# Reading a minibinder interface, change by change

The target is a dirigent protein from Apatococcus.

Target sequence: MSLIAGTSAASEKMVLLVYIASTATLPANISIGAAVGQTYITNFFVTDYQTNATLGTELGFCTGLQPQGASQCLNTITFATGTVQVSGLTYPPGGQFTNPITDGVLAVTGGTGLYTGAKGYYQEFAVPHTGPHPPANGVILAIDY

Starting binder sequence: MFSEKQKKQIVEKLLEFLLYIVRTSDLSEEEEKEFAKEFIDRQGAIFDLDADEFGAKFLKRYKE

This is the structural model for those sequences.
């Protein structure tokens, strides 16, 4: 019998990414809005919060389901090493999180490249004004693959 | 879902992020503590962390 206390393979495969998502400018890209039944485009640069280096992009869409409330989103985060797909309900800044485990937490539904077979959590939250820049979206992306 | 070793790594990375935000924000000290409390409580619930321990680590570093 092997008595080797193995290091967890999950710890070797876990990625915790914390980044700032800021609006990317695209020609002819038009958001339709967040009204109930309306779809808007998510299009962000993904940047390291300390260095401001671009790590990738976040592109997808959300459809409003509740007045001043939840939207259903489907987003793909693209890094040099592969992609991560997330989906679920998101809530507007200043809204209410009635269940901190489920409200505003998106599921990682898969990935490509390095992230093939990925599962985990995606969280987006408002980051207060830091320095001379306006408030931005912070993201915590935790992946176990 | 995450191991205890992974949870420790998560706490350390989230702590560095939280400190960055409060140290570079234009929030008042009271607003910084309020933001931090909400952040810590939420992450504690999501990752099944000891929120009191996380909070104590934050306060120690925040006072430096």
């Amino acid at each position: 019998m092997s008595l080797i206390a193995g290091t967890s393979a999950a710890s070797e495969k876990m990625v915790l990414l914390v980044y700032i998502a800021s609006t990317a400018t695209l020609p002819a890209n038009i958001s339709i809005g967040a009204a109930v039944g309306q779809t808007y485009i998510t299009n962000f640069f993904v940047t390291d919060y300390q260095t401001n280096a671009t790590l990738g992009t976040e592109l997808g869409f959300c459809t409003g389901l509740q007045p001043q409330g939840a939207s259903q989103c489907l987003n793909t985060i693209t890094f040099a090493t592969g992609t991560v797909q997330v989906s679920g309900l998101t809530y507007p800044p200043g809204g209410q999180f009635t269940n901190p485990i489920t409200d505003g937490v998106l599921a990682v539904t898969g990935g490509t490249g390095l992230y093939t077979g990925a599962k985990g959590y995606y969280q987006e939250f408002a980051v207060p004004h830091t320095g001379p820049h306006p408030p931005a979206n912070g993201v915590i992306l935790a992946i176990d693959y | 879902m995450f191991s205890e070793k992974q949870k420790k790594q998560i706490v350390e990375k989230l702590l560095e992020f939280l400190l960055y935000i409060v140290r570079t924000s234009d929030l008042s000290e009271e607003e910084e503590k309020e933001f931090a409390k909400e952040f810590i409580d939420r992450q504690g619930a999501i990752f099944d962390l000891d929120a009191d321990e996380f909070g104590a680590k934050f306060l120690k570093r925040y006072k430096e």

Every structure here, like every gain, loss or tie in binding, is a computational estimate rather than a measurement.

## 1. F35I+R42N

Is F35I+R42N an upgrade? No, it is a predicted downgrade. In the binder's second helix, I35 still meets target P128, but N42 loses arginine's contact with target F97 and its hydrogen bonds to the backbone of P100 and D103. Asparagine may reach that loop poorly, though either change could be responsible.

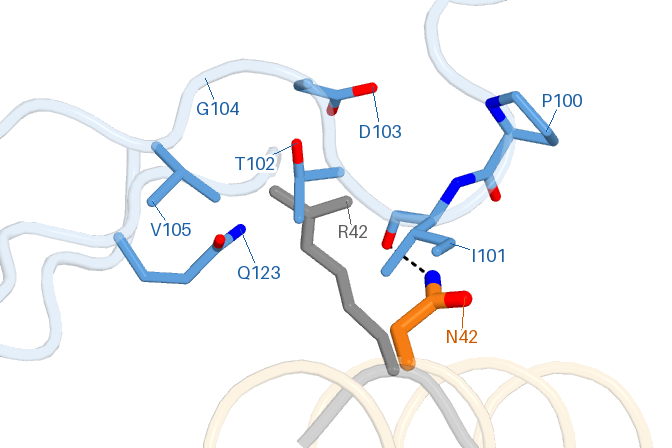
R42N near target P100, T102 and D103, with the old side chain gray, the new one orange and target residues blue. These views use one predicted model apiece and draw its polar contacts as dashes; the discussion ignores those that don't recur across predictions.

## 2. D26H+R42L

What consequence does D26H+R42L have? Predicted binding becomes much weaker. In the parent sequence, loop residue D26 hydrogen-bonds to target H129, and R42 to the target backbone, which a leucine side chain cannot do. The mutant cannot be placed reliably, so its contacts are unknown.

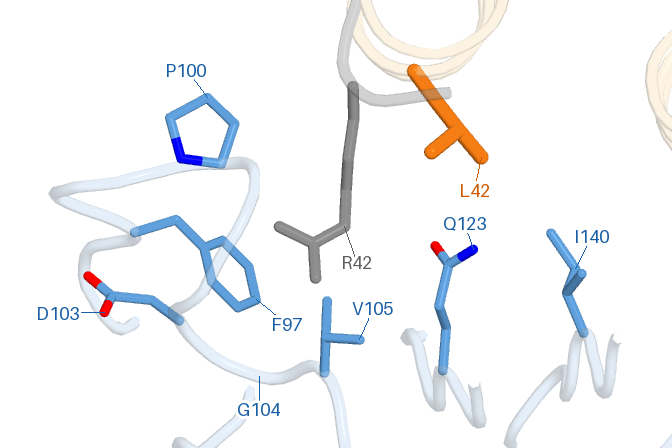
R42L laid onto the parent's pose, beside target F97, P100 and D103.

## 3. K13Q+Q43Y

If we make K13Q+Q43Y, does binding suffer? Yes, it is predicted to. Position 13, in the binder's first helix, leaves target L16. On the second helix, Y43 rests against target Q123 and I140 without glutamine's hydrogen bond to Q123. The binder shifts, perhaps to accommodate the rigid ring.

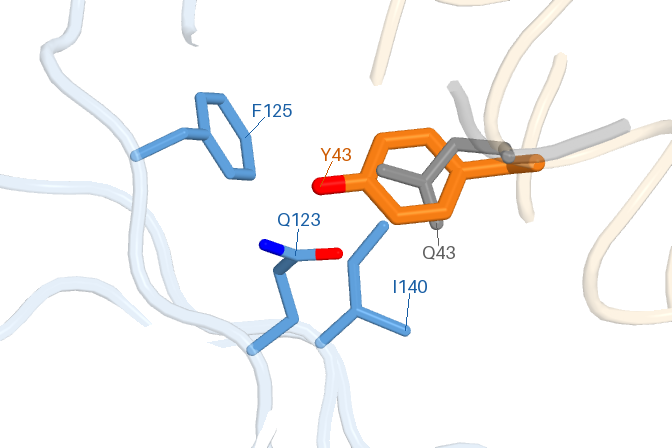
Q43Y beside target Q123, F125 and I140.

## 4. L14I+F39V

Does L14I+F39V retain, exceed or fall short of the parent's binding? It falls short in the prediction. Binder L14 and F39 converge on target I140 from different helices, with F39 also meeting F125. Neither replacement keeps those contacts, which probably leaves this hydrophobic patch less well covered.

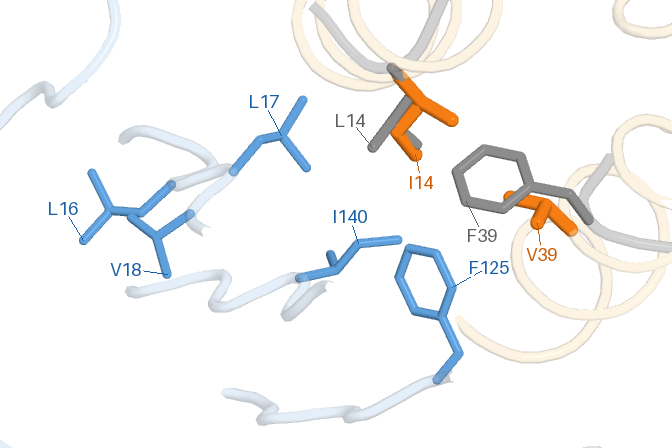
L14I and F39V with target L17, F125 and I140.

## 5. F2R+F39N

What does F2R+F39N do to binding? It greatly weakens predicted binding. Binder F2, in the opening loop, lies against target M14, Y121 and A142, whereas arginine only grazes that area. Binder N39 scarcely reaches target F125 and loses I140. Polar side chains seem poor substitutes for these two rings.

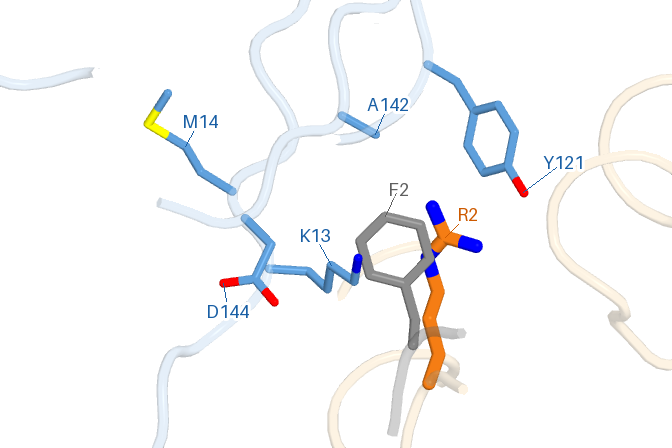
F2R near target M14, Y121 and A142.

## 6. Q9F+F47L

Is Q9F+F47L an upgrade? Yes, a predicted upgrade, and it becomes the parent sequence. On the first helix, Q9 only brushes target M14, while F9 settles against V15. On the second, L47 keeps target Y121 but gives up I140 and A142. The new hydrophobic contact may outweigh that loss, but neither change is tested alone.

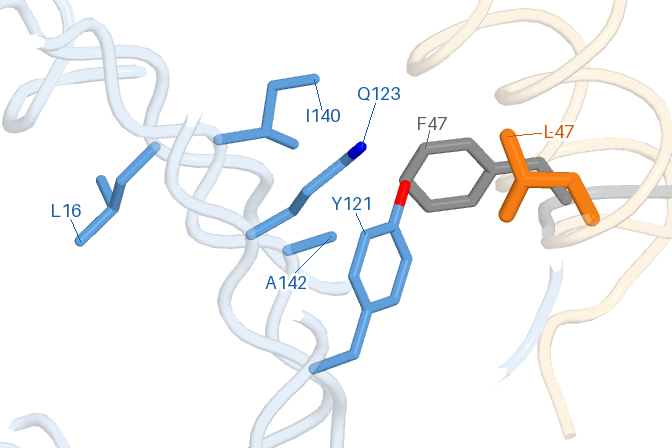
F47L beside target Y121, I140 and A142.

## 7. Y20F+F35Y

What follows from Y20F+F35Y? Predicted binding is essentially unchanged, so the parent sequence stays. Without its hydroxyl, first-helix residue 20 loses a hydrogen bond to the backbone of target Y49 but still touches Y49 and Q50. Binder Y35 keeps target P128 and adds a bond to the A126 backbone. The bonds may offset each other, or both matter little.

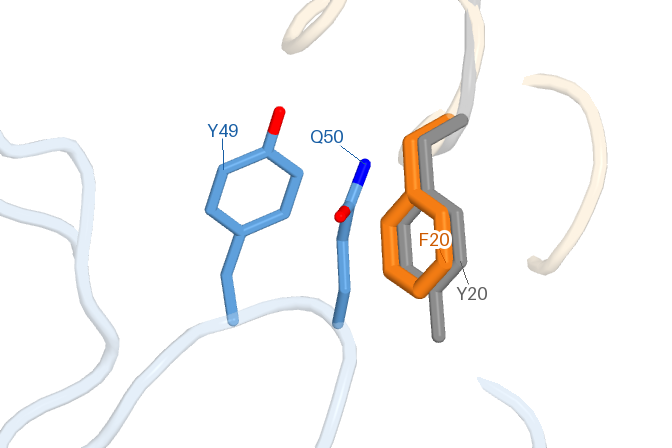
Y20F beside target Y49 and Q50.

## 8. L14M+D26T

Would binding suffer with L14M+D26T? No, it is expected to hold steady, and neither change is kept. Binder M14, flexible and hydrophobic, takes over leucine's contact with target I140. Binder T26 retains only the backbone-to-backbone hydrogen bond with target H129, suggesting that aspartate's other contacts are dispensable here.

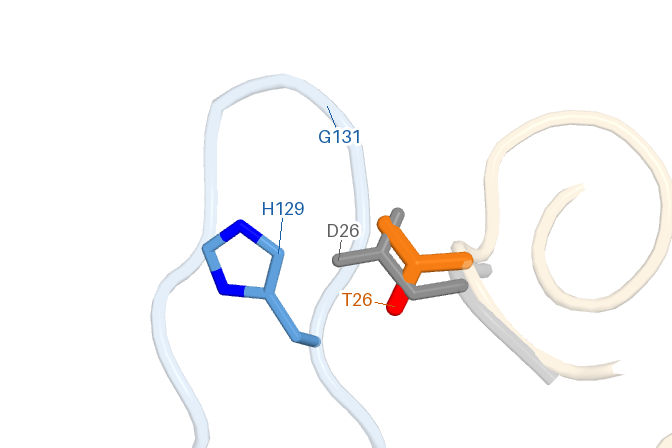
D26T near target H129 and G131.

## 9. F2V+S3Y

Does F2V+S3Y match, beat or trail the parent sequence? It trails far behind in predicted binding. Binder V2 loses the ring's contacts with target Y121 and A142, and Y3 finds no lasting partner where serine skims target E12. Valine is hydrophobic but probably too small for the job.

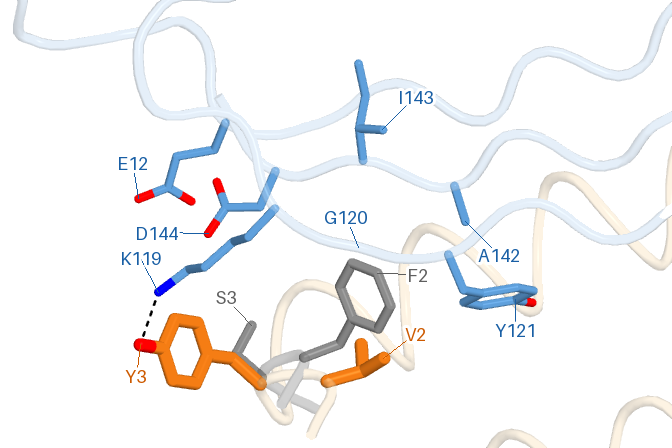
F2V and S3Y with target E12, Y121 and A142.

## 10. F2E+K5F

What does F2E+K5F do? It weakens computed binding. Charged E2 lets go of target Y121 and A142, while position 5, on the first helix, trades target E12 for T7. Every replacement of binder F2 so far accompanies a decline, which suggests the ring matters, although each comes with a second change.

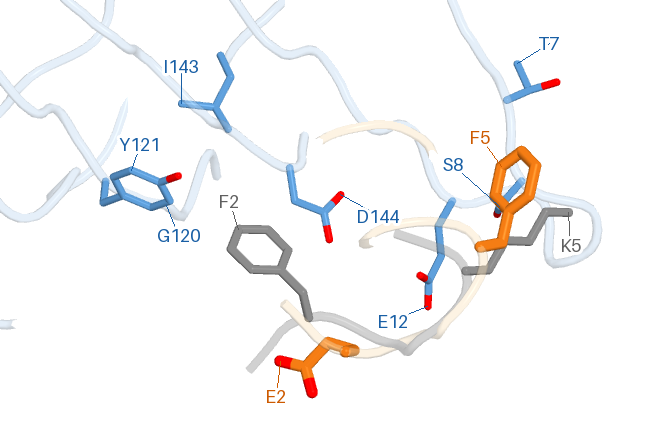
F2E and K5F with target T7, E12 and Y121.

## 11. F17L+Q43R

Is F17L+Q43R an upgrade? No, more of a predicted sidegrade, and it is not carried forward. On the first helix, L17 keeps target Y49 and exchanges F125 for V18 and I140. Binder R43 preserves the hydrogen bond to target Q123 and also leans on I140. The binder shifts, but each position keeps its hydrophobic or hydrogen-bonding role, which may explain the tie.

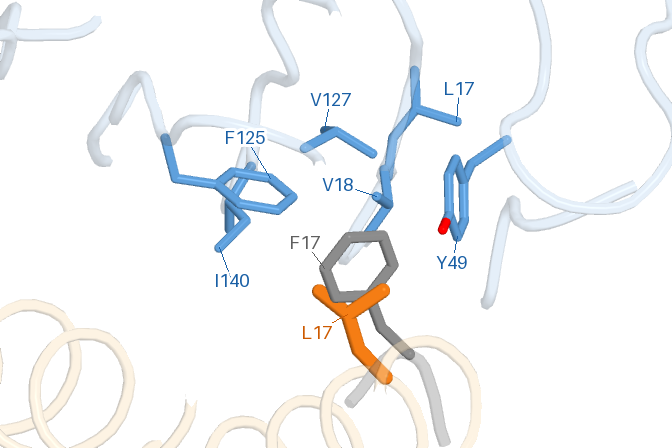
F17L among target V18, Y49, F125 and I140.

## 12. L14M+R42L

What is the consequence of L14M+R42L? Modelled binding becomes far weaker, and no dependable placement emerges. In the parent sequence, L14 touches target I140, while R42 lies against target P100 and Q123 and bonds to the D103 backbone. Since mutant 8 tolerates L14M, suspicion falls on R42L, which mutant 2 also carries.

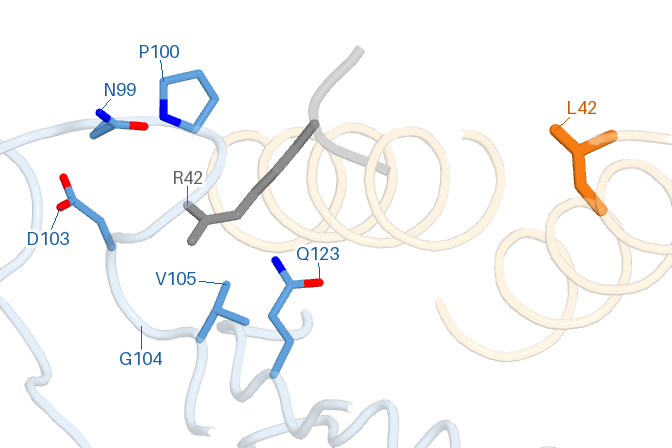
R42L laid onto the parent's pose, near target P100, D103 and Q123.

## 13. E16Q+L27I

If we make E16Q+L27I, does binding suffer? No, predicted binding holds steady, and the parent sequence stands. First-helix position 16 only skims target Y49, charged or not. In the binder's central loop, isoleucine meets target P128 as leucine does, consistent with their similar size and chemistry.

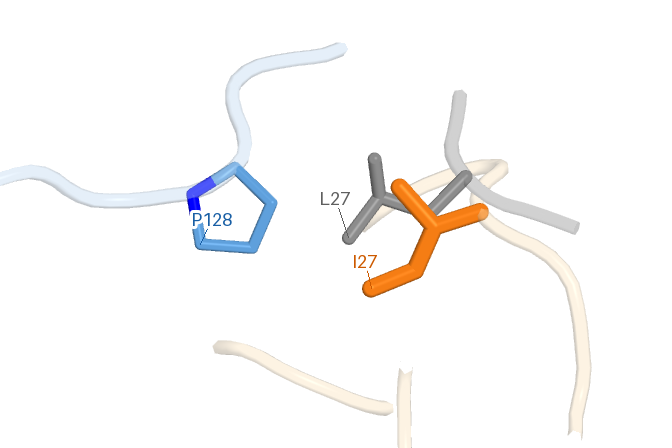
L27I beside target P128.

## 14. I21L+E38K

Does I21L+E38K retain, exceed or fall short of the parent's binding? It is predicted to exceed it, and both changes join the parent sequence. On the first helix, L21 keeps target V127 and P128 and adds F125, perhaps because leucine branches farther from the backbone. On the second, K38 reaches target F97 and T98, whereas glutamate has no stable partner. Either change could supply the gain. Elsewhere, binder Y20 gains a hydrogen bond to target H133, while backbone bonds to target H129 and G131 are lost.

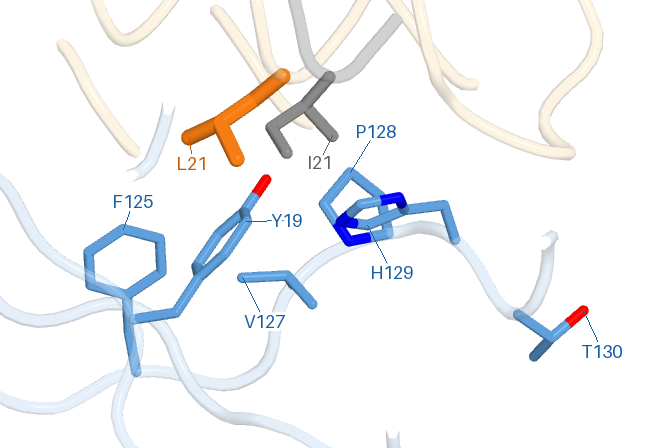
I21L with target F125, V127 and P128.

## 15. Y20E+L21M

What does Y20E+L21M do to binding? It sharply weakens it in the prediction. Binder E20 still touches target Y49 but loses the hydrogen bonds to its backbone and to H133. Binder M21 abandons target F125, V127 and P128 for Y49. Losing both a ring and the neighbouring hydrophobic contacts plausibly loosens this end of the helix.

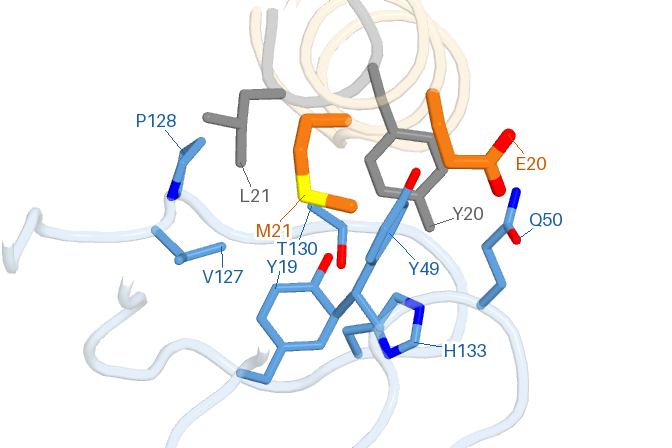
Y20E and L21M near target Y49, V127, P128 and H133.

## 16. Y20F+R42Q

Is Y20F+R42Q an upgrade? No, it is a computed sidegrade, so the parent sequence remains. Binder F20 loses tyrosine's hydrogen bonds but sits against target Y19 and Y49, hinting that the ring matters more than the hydroxyl. R42 only brushes the target in this parent, while Q42 hydrogen-bonds to target Q123 and may compensate.

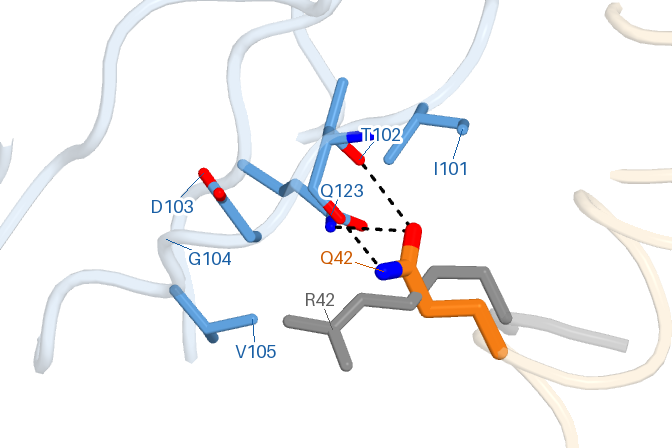
R42Q near target D103, V105 and Q123.

## 17. D26I+R42E

What consequence does D26I+R42E have? Predicted binding becomes weaker. Binder D26 now hydrogen-bonds to target P128 and T130, whereas I26 merely touches H129. Binder E42 bonds to target Q123, as glutamine does, but brings negative charge near D103. Either the lost bonds or that charge could explain the decline.

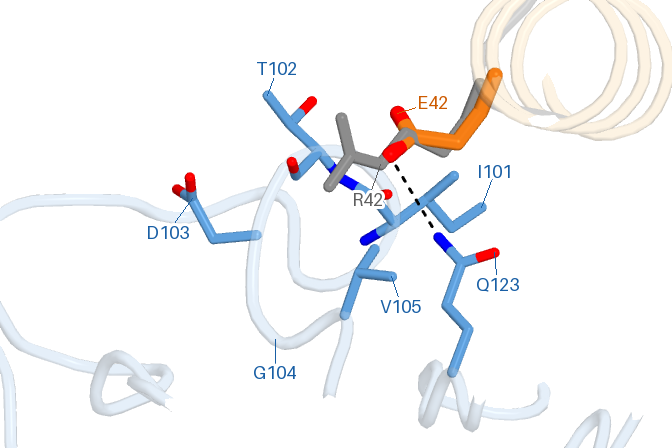
R42E near target D103, G104 and Q123.

## 18. F17H+E34D

Would binding suffer with F17H+E34D? Yes, it is expected to. Binder H17 touches target V18 instead of Y49, F125 and I140, and nearby binder Y20 loses its hydrogen bonds. Second-helix position 34 has no lasting contact either way, so the more polar ring at 17 is the likelier cause.

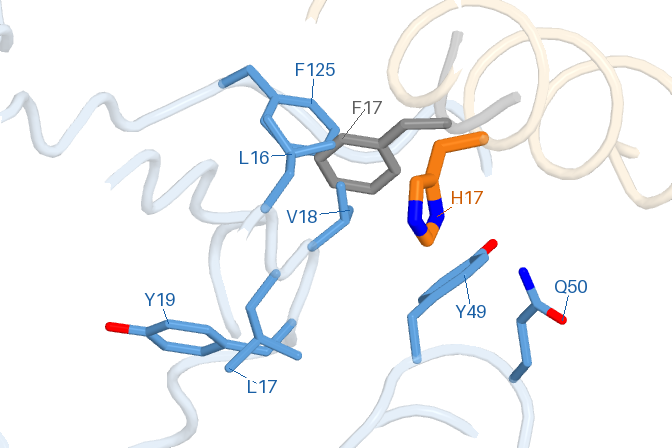
F17H among target V18, Y49 and F125.

## What this target wants

The best design carries Q9F+F47L+I21L+E38K and is predicted to bind far better than the start, with a confidently modelled interface.

Final binder sequence: MFSEKQKKFIVEKLLEFLLYLVRTSDLSEEEEKEFAKKFIDRQGAILDLDADEFGAKFLKRYKE

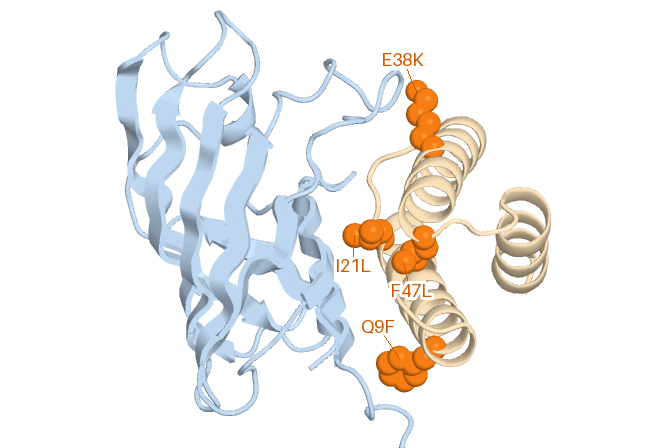
The final complex, with the target pale blue, the binder pale orange and side chains that differ from the start as orange spheres.

The predictions favor hydrophobic cover over target F125, V127, P128 and I140, supplied by binder L14, F17, L21, L27, F35 and F39. They also favor a ring at binder position 2, against target Y121 and A142, and another at 20, against target Y49. Binder F9 with L47, and L21 with K38, are supported as pairs only.

Around that core, the predictions favor polar residues: aspartate or threonine at binder 26, beside the target's H129 loop, and arginine or glutamine at binder 42 and 43, near target Q123.

On the evidence of paired changes, they disfavor small or charged residues at binder 2, valine or asparagine at 39, histidine at 17, glutamate at 20 with methionine at 21, tyrosine at 43 and, especially, leucine at 42.